# A minibinder against a Larkinella lipocalin-like protein

The target was a lipocalin-like domain-containing protein from Larkinella, possibly a single domain of it. Its site comprised neighbouring strands and the loops between them. The 70-residue binder met this surface with two helices and a connecting loop.

Target sequence: MRLIVTLFILAISISACKKGGSDSDNVDPREQYYGIYDVDYSSKTIVGAIDLNEDSGKGILTFAKGDAANELKMTIEFTGFSSTTDVVKLDGTKFTVNRTRDQMRLGNKDYDAEFLSTGLFEGKLVTLTSVNTVNQNGTVVKWTRSYKGNRR

Starting binder: SEEVEALERLIRYLERLIRAVAKMIRKSKGPPPDPHSARSQLIYQLWQLQQMKAEVEQELERVREEEERQ

In silico complex, binder last:
Amino acid sequence: MRLIVTLFILAISISACKKGGSDSDNVDPREQYYGIYDVDYSSKTIVGAIDLNEDSGKGILTFAKGDAANELKMTIEFTGFSSTTDVVKLDGTKFTVNRTRDQMRLGNKDYDAEFLSTGLFEGKLVTLTSVNTVNQNGTVVKWTRSYKGNRR
Amino acid sequence: SEEVEALERLIRYLERLIRAVAKMIRKSKGPPPDPHSARSQLIYQLWQLQQMKAEVEQELERVREEEERQ
């Protein structure tokens, strides 16, 4: 009886030490993506059949820990514009912004656009594409943004 | 037909306006959409002009089909 209880207590202690791996022994696989990325962006708008010229510039993407294990917080910054933060769902090296709708102001009215934004990590390189689409009676406004750059 | 010719002239006029507004947008650089920019307003006008053109094109098709039945 006492020998069995002693061995059981020791076995529990060993198991607790193994389960106690909540210290800094485990590396969060998302940590490899955290940081500040200096990106070039391009932006293109299509209205019906009319391609408008591309605009380009410099920006910053910042990735930080998200609330869930497969989530990151992505902040987008442009010179002269307010920053925006989104939750992204990570799947391997790919990620998707966790929403499918976006508000897009055209003239004096806000339109509820279809939204798709997906990205890829390749080492220190990130690429991200965002697409907004508004369709009214078969006439489409499509706004595409592409971002590409490296972690600092 | 006078009606067909009038609709065809209206389409050509709308195409000229579309081209002019598209040119104005291309001269106005900046990241879209900025809802308070003149560029956003021009994009909306371009979108409306293309809707008008599509409606006139549909009407032209209807008129042509009706005239072919007569």

All structures and binding outcomes were predicted by computation, not measured. Each step changed the binder and was compared with the incumbent, the best design up to that point.

## The target-facing side of helix 2

Step 1 combined p.Ile43Val and p.Tyr44Leu. Binder Ile43 had grazed target Thr45, Val47, Leu52 and Leu106, while Tyr44 lay against target Leu106 and Gly107. The prediction was no real difference in affinity, and the incumbent stayed. Both new side chains rested on target Leu106, suggesting that the aromatic ring at 44 was dispensable.

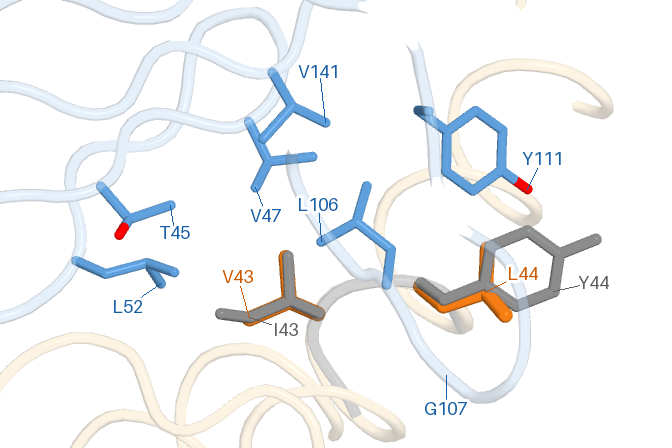
Changes p.Ile43Val and p.Tyr44Leu near target Leu52 and Leu106, with old side chains gray, new ones orange and target residues blue. Each close-up shows one of several predicted models, with close polar atoms joined by dashes; the text counts only contacts that most of the models share.

Step 2 introduced p.Ser40Asn, p.Gln41Phe and p.Tyr44Gly. Binder Ser40 had hydrogen-bonded to the target Arg105 backbone, Gln41 touched target Gly107, and Tyr44 covered target Leu106 and Gly107. Predicted binding was judged better, and all three changes were kept. Asn40 retained the bond and added a backbone-to-backbone one with target Gly107, Phe41 spread onto target Asn108, and Gly44 made little contact. Removing bulk may have let the helix settle closer, although no change was isolated.

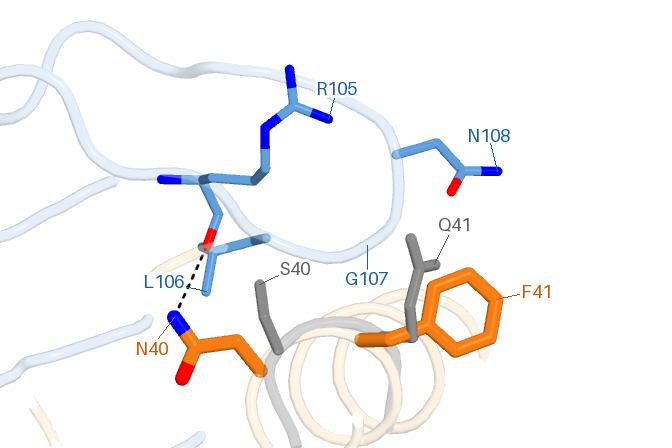
Changes p.Ser40Asn and p.Gln41Phe beside target Arg105, Gly107 and Asn108.

Step 3 made only p.Gln51Val, where the binder glutamine had hydrogen-bonded to target Gln136 and touched Thr139. Per the model, this probably boosted affinity, and it was carried forward. Val51 lay against both residues, while binder Gln48 took over the bond to target Gln136. A compact nonpolar group probably covered this surface at less cost than a flexible amide.

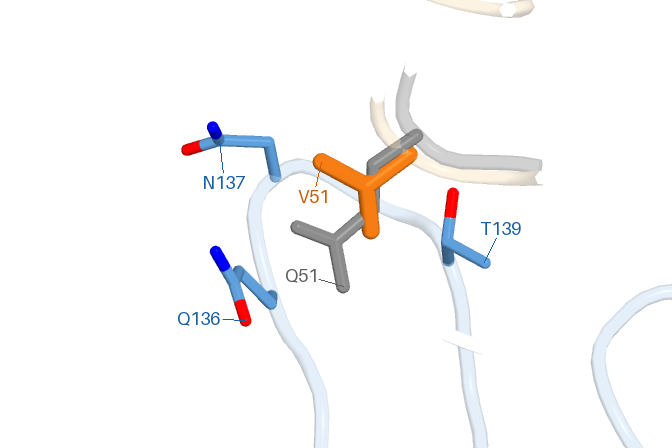
Change p.Gln51Val near target Gln136 and Thr139.

Step 4 tested p.Asn40Asp, p.Phe41Leu and p.Ile43Leu, at binder residues contacting the target's Arg105 backbone, Gly107 and Leu52, respectively. The variant was expected to bind less readily and was dropped. Leu41 still met target Gly107, but Leu43 made only glancing contact. Asp40 gained a backbone bond to target Gly107 and lost the bond to Arg105, plausibly because a carboxylate, unlike an amide, cannot donate to a backbone carbonyl.

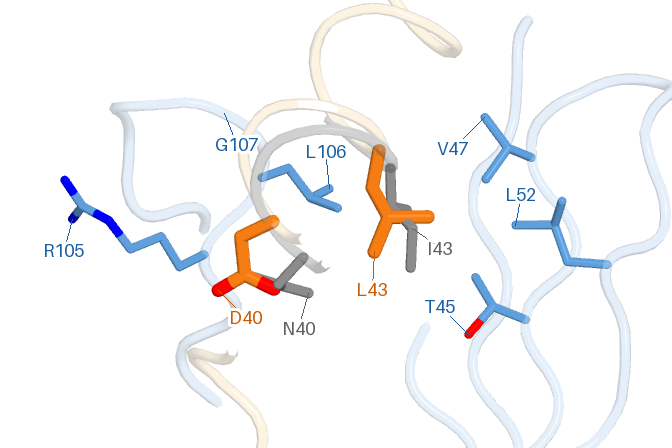
Changes p.Ile43Leu and p.Asn40Asp among target Leu52, Arg105 and Leu106.

## The flanks of the interface

Step 5 paired p.Arg26Lys with p.Lys29Ala. Binder Arg26, in helix 1, had bonded to the target Asp51 backbone and leaned on Asn53, which the binder's loop residue Lys29 only brushed. The modelled interaction kept about the strength of the incumbent, which remained. Lys26 lost the bond but lay along target Leu52 and Asn53, perhaps compensating, while Ala29 made no lasting contact.

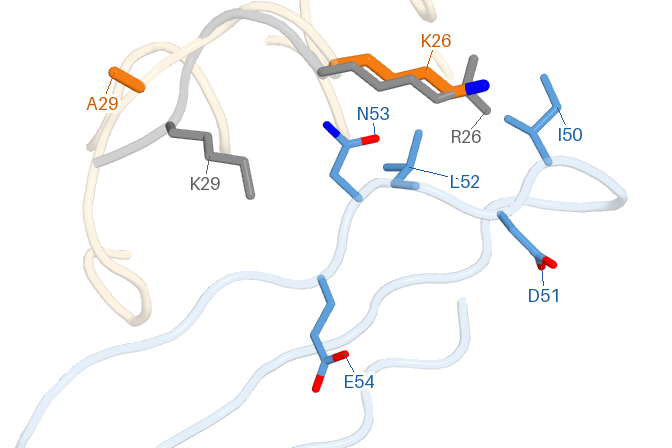
Changes p.Arg26Lys and p.Lys29Ala near target Asp51, Leu52 and Asn53.

Step 6 comprised p.Lys29Tyr, p.Asn40Ser and p.Gln48Ser. Binder Lys29 had skimmed target Asn53, while Asn40 and Gln48 bonded to the target's Arg105 backbone and Gln136, respectively. The prediction was a large loss in affinity, and the incumbent stood. Ser40 preserved its bond, but neither Tyr29 nor Ser48 held the target. Serine was probably too short at 48, though its share of the loss was unresolved.

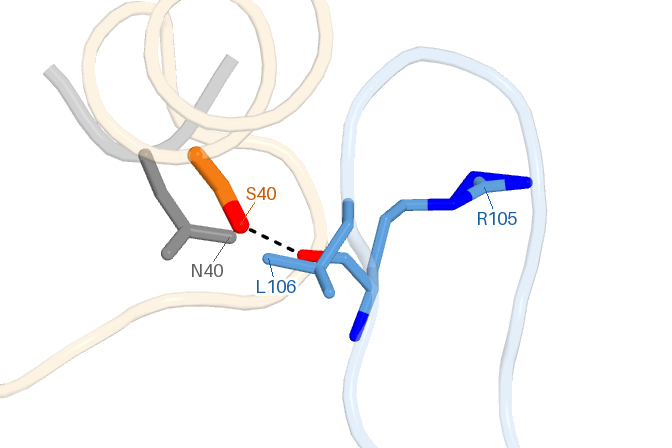
Change p.Asn40Ser beside target Arg105 and Leu106.

Step 7 joined p.Pro35Gln and p.Gly44Glu. Binder Pro35 had been marginally in contact with target Arg105, and Gly44 with target Leu106 and Gly107. Predicted binding was judged worse, so neither was kept. Gln35 reached target Phe81, and Glu44 met target Leu106 and Gly107 and bonded to Tyr111, but binder Pro33, His36 and Leu46 lost contacts. A charge beside leucine, or a loop loosened by losing proline, may have outweighed the additions.

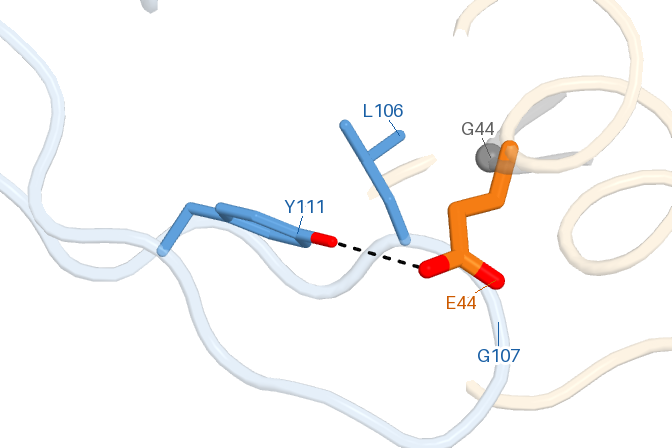
Change p.Gly44Glu near target Leu106, Gly107 and Tyr111.

Step 8 applied p.Phe41Tyr and p.Leu46Tyr. Binder Phe41 had rested on target Gly107, and Leu46 among target Val47, Ile50 and Leu52. Per the model, affinity probably fell sharply, and the pair was discarded. Binder Tyr41 added target Asn108, but Tyr46 lost target Ile50, and binder Arg26 and Gln50 lost their bonds to the target backbone. The larger ring at 46 may have fitted this aliphatic patch poorly.

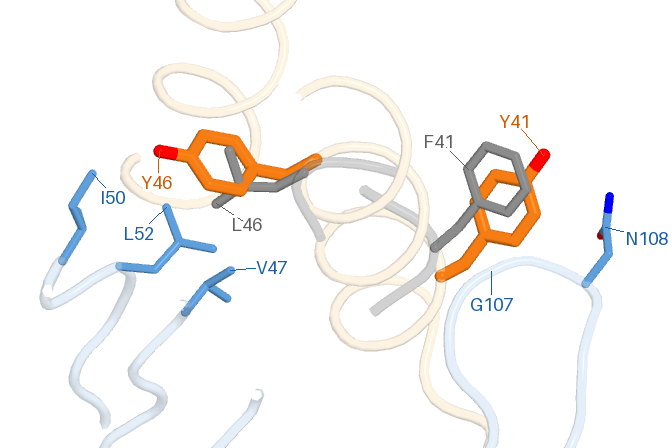
Changes p.Leu46Tyr and p.Phe41Tyr with target Val47, Ile50, Leu52 and Gly107.

## The target's Asp55 edge and Val47 surface

Step 9 brought in p.Gly30Ala and p.Arg39Lys. Binder Gly30 had grazed target Asp55, and Arg39 bonded to the backbone and side chain of target Asn53. The variant was expected to bind more readily and became the incumbent. Lys39 kept those bonds and formed a salt bridge with target Asp55, while the backbones of binder Ala30 and Ser28 bonded to target Asp55 and Asn53, respectively. Charge pairing and a less flexible loop may both have helped.

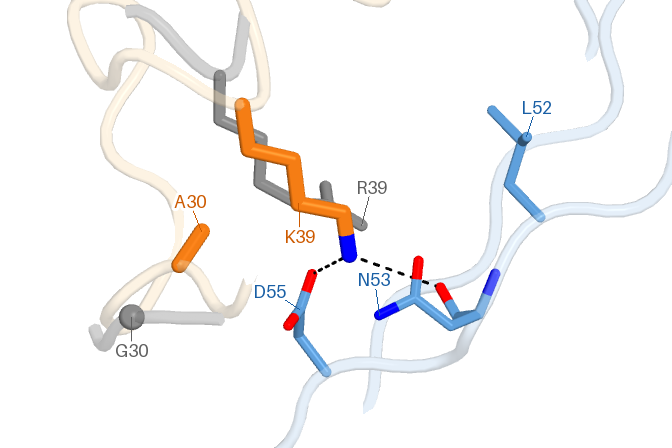
Changes p.Arg39Lys and p.Gly30Ala beside target Asn53 and Asp55.

Step 10 combined p.Ser28Ile, p.Trp47Tyr and p.Gln48Glu. The binder's Ser28 backbone had bonded to target Asn53, and Gln48 to target Gln136. Binder Trp47 covered target Val47, Leu106, Tyr111, Val134, Gln136, Thr139 and Val141, bonding to the Thr139 backbone. The modelled interaction roughly matched the incumbent's, so nothing was adopted. Ile28 kept the backbone bond, Tyr47 lost target Leu106 but added bonds to the target backbone, and Glu48 formed a salt bridge with target Lys109. The new polar contacts may only have repaid the cost of displacing water.

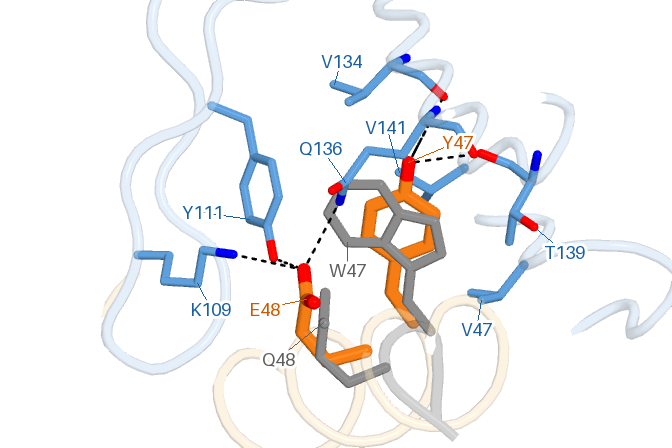
Changes p.Trp47Tyr and p.Gln48Glu among target Val47, Lys109, Tyr111 and Gln136.

## The connecting loop and the adjoining helices

Step 11 tested p.Asp34Glu and p.Ala54Gly. Binder Asp34 had lain against target Phe81, and Ala54, in helix 2, just reached target Thr139. A large loss in affinity was predicted, and both were rejected. Glu34 still met target Phe81 and Gly54 made no stable contact, while the loop lost its backbone bonds to target Asn53 and Asp55. The longer acid may have shifted the loop, or glycine may have weakened the helix.

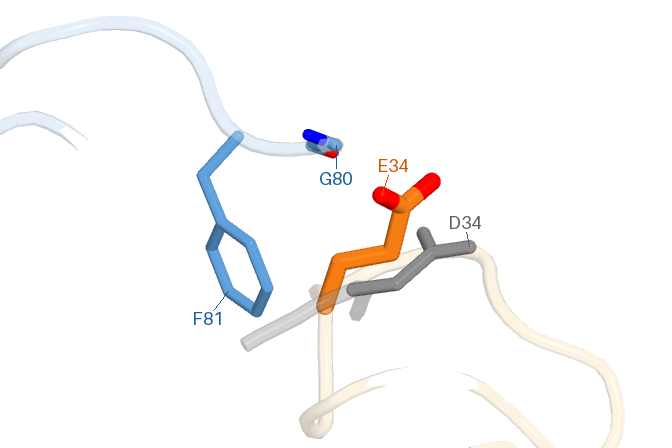
Change p.Asp34Glu near target Gly80 and Phe81.

Step 12 made only p.His36Ala, at a binder loop residue that had rested on target Arg105. Predicted binding was judged far worse, and histidine was retained. Ala36 no longer engaged the target, the loop's bonds to target Asn53 and Asp55 disappeared, and binder Pro33 left target Tyr41. The histidine therefore appeared to position the whole loop.

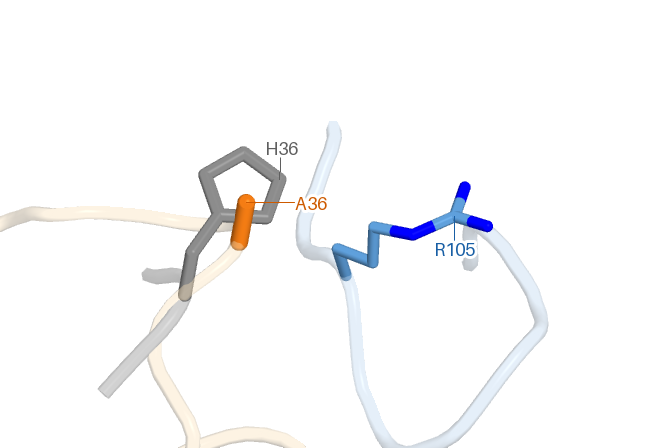
Change p.His36Ala beside target Arg105.

Step 13 introduced p.Pro33Ala, p.Lys39Gln and p.Gln50His. Binder Pro33 had contacted target Tyr41, Phe78 and Trp143, Lys39 held target Asn53 and Asp55, and Gln50 bonded to the target Val47 backbone. Per the model, affinity probably dropped steeply, and the incumbent stayed. No reliable binding arrangement emerged, so new contacts could not be assigned. Disturbing aromatic packing, a salt bridge and a hydrogen bond together was plausibly too much.

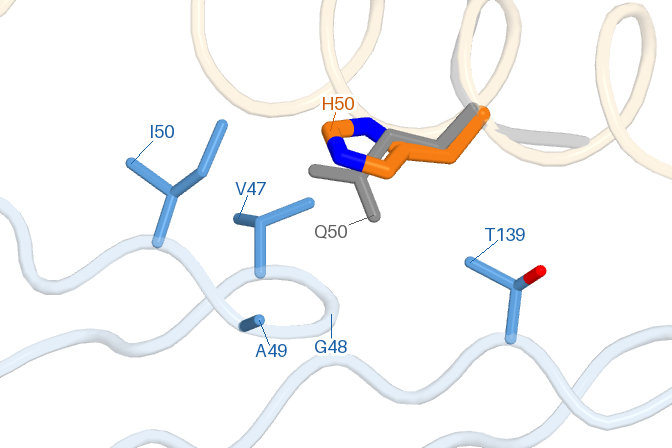
Change p.Gln50His near target Val47, Ala49 and Thr139.

Step 14 paired p.Ala30Leu with p.Asp34Glu. The binder's Ala30 backbone had bonded to target Asp55, and Asp34 touched target Phe81. The variant was expected to bind much less readily and was set aside. Glu34 kept its contact, but Leu30 lost the bond, and binder Pro32 and Pro33 left target Phe78 and Tyr41, respectively. Leucine may have crowded the loop, although glutamate, shared with step 11, was also suspect.

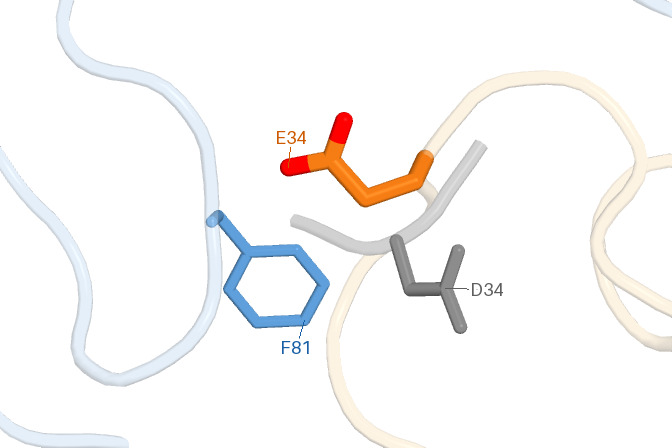
Change p.Asp34Glu against target Phe81.

Step 15 applied p.Arg26Ala and p.Pro35Ile. Binder Arg26 had bonded to target Asp51 and Asn53, while Pro35 skimmed target Arg105. The modelled interaction lost much of the incumbent's strength, and neither change was kept. Neither new residue held the target, the loop's backbone bonds were lost, and earlier residues of helix 1 made contact instead. Since lysine had been tolerated at 26, side-chain length may have mattered, as may proline's rigidity at 35.

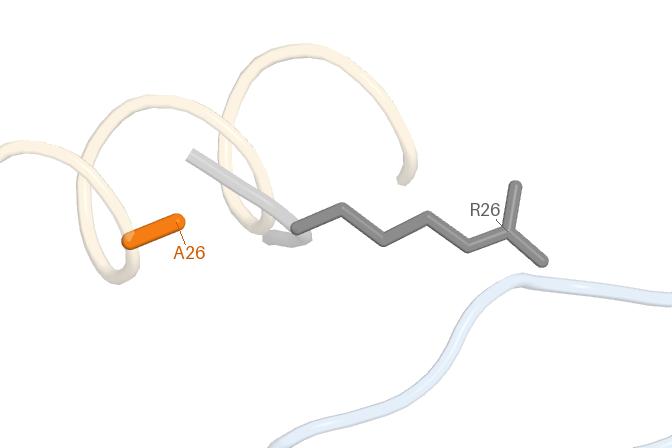
Change p.Arg26Ala, with the old binder laid onto the new pose and no target residue close enough to be drawn.

Step 16 joined p.Lys29Glu and p.Leu46Arg. Binder Lys29 had lightly touched target Asp55, and Leu46 sat against target Val47 and Leu52. The prediction was a large loss in affinity, so the incumbent remained. The complex could not be modelled with confidence. Arginine probably suited the nonpolar patch poorly, and glutamate may have been repelled by target Asp55.

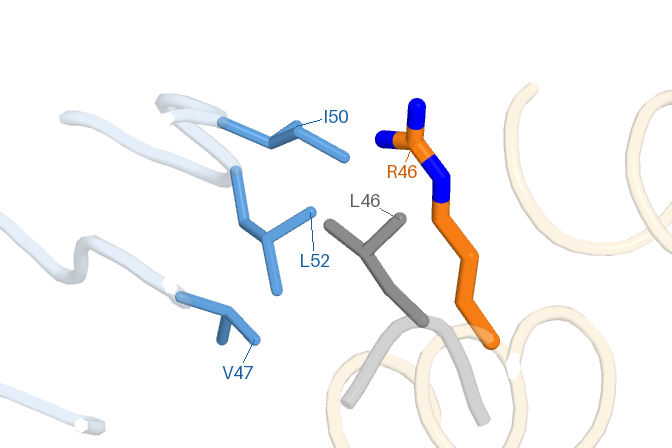
Change p.Leu46Arg near target Val47, Ile50 and Leu52.

Step 17 comprised p.Ala30Asp, p.Val51Ala and p.Ala54Ser. Binder Ala30 had bonded to target Asp55, Val51 covered target Gln136 and Thr139, and Ala54 grazed that threonine. Predicted binding was judged far worse, and all were discarded. Asp30 and Ser54 made no lasting contact, and Ala51 scarcely reached target Thr139. Repulsion from target Asp55 and lost nonpolar cover were both plausible causes.

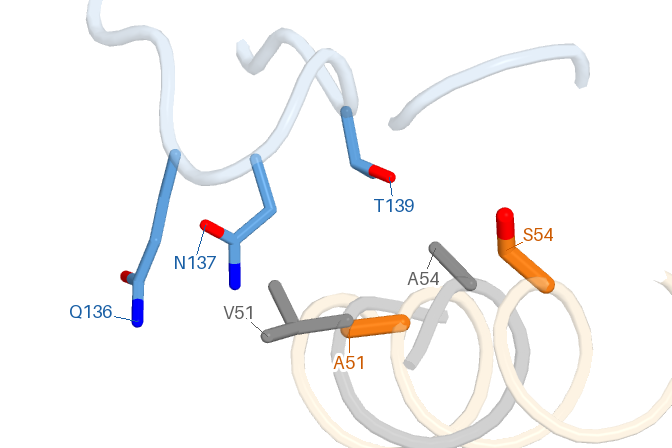
Changes p.Val51Ala and p.Ala54Ser near target Gln136 and Thr139.

Step 18 tested p.Pro31Tyr and p.Trp47Phe. Binder Pro31 had made no stable contact, whereas Trp47 covered the broad surface around target Val47 and bonded to the target Thr139 backbone. Per the model, the pair probably raised affinity, and both were kept. Tyr31 lay across target Tyr41, Ser56, Gly57, Lys58 and Phe78 and bonded to the Lys58 backbone. Phe47 preserved the tryptophan's packing without its hydrogen bond. The newly covered surface was the likelier source of the gain, though neither change was tested alone.

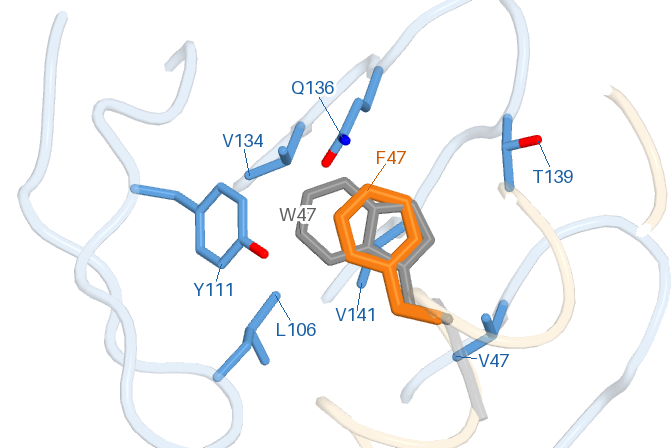
Change p.Trp47Phe among target Val47, Leu106, Tyr111, Val134 and Val141.

## What the target wants from a binder

The step 18 design was the best overall, with a confidently modelled interface and far better predicted binding than the start. It carried p.Gly30Ala, p.Pro31Tyr, p.Arg39Lys, p.Ser40Asn, p.Gln41Phe, p.Tyr44Gly, p.Trp47Phe and p.Gln51Val.

Final binder: SEEVEALERLIRYLERLIRAVAKMIRKSKAYPPDPHSAKNFLIGQLFQLQVMKAEVEQELERVREEEERQ

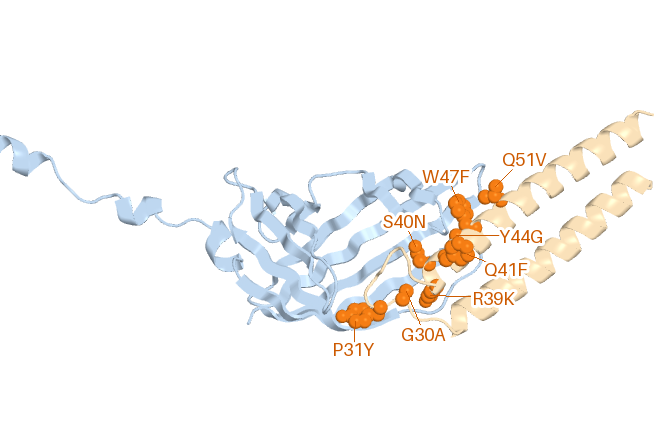
The whole final complex, with the target pale blue, the binder pale orange and side chains that differ from the start as orange spheres.

On helix 2, the predictions favored an aromatic ring at 47 over the target's Val47, Leu106 and Tyr111, leucine at 46 against target Val47 and Leu52, and valine at 51 on target Gln136 and Thr139. Around these, they favored Lys39 for target Asn53 and Asp55, hydrogen-bonding amides at 40, 48 and 50, and Phe41 and Gly44 beside target Gly107.

Elsewhere in the binder, they favored a long basic residue at 26 and a loop with a small Ala30 beside target Asp55, Tyr31 and Pro33 against target Tyr41 and Phe78, and His36 on target Arg105. Only the effects of Val51 and His36 were isolated, so the other preferences rested on grouped changes.

The predictions argued against trimming His36 and, less directly, against tyrosine or arginine at 46, bulk or negative charge at 30, acids at 29, 40 or 44, lengthening Asp34, and removing the prolines at 33 and 35. Added contacts alone did not ensure better predicted binding, and large losses often coincided with the loop losing its backbone bonds to target Asn53 and Asp55.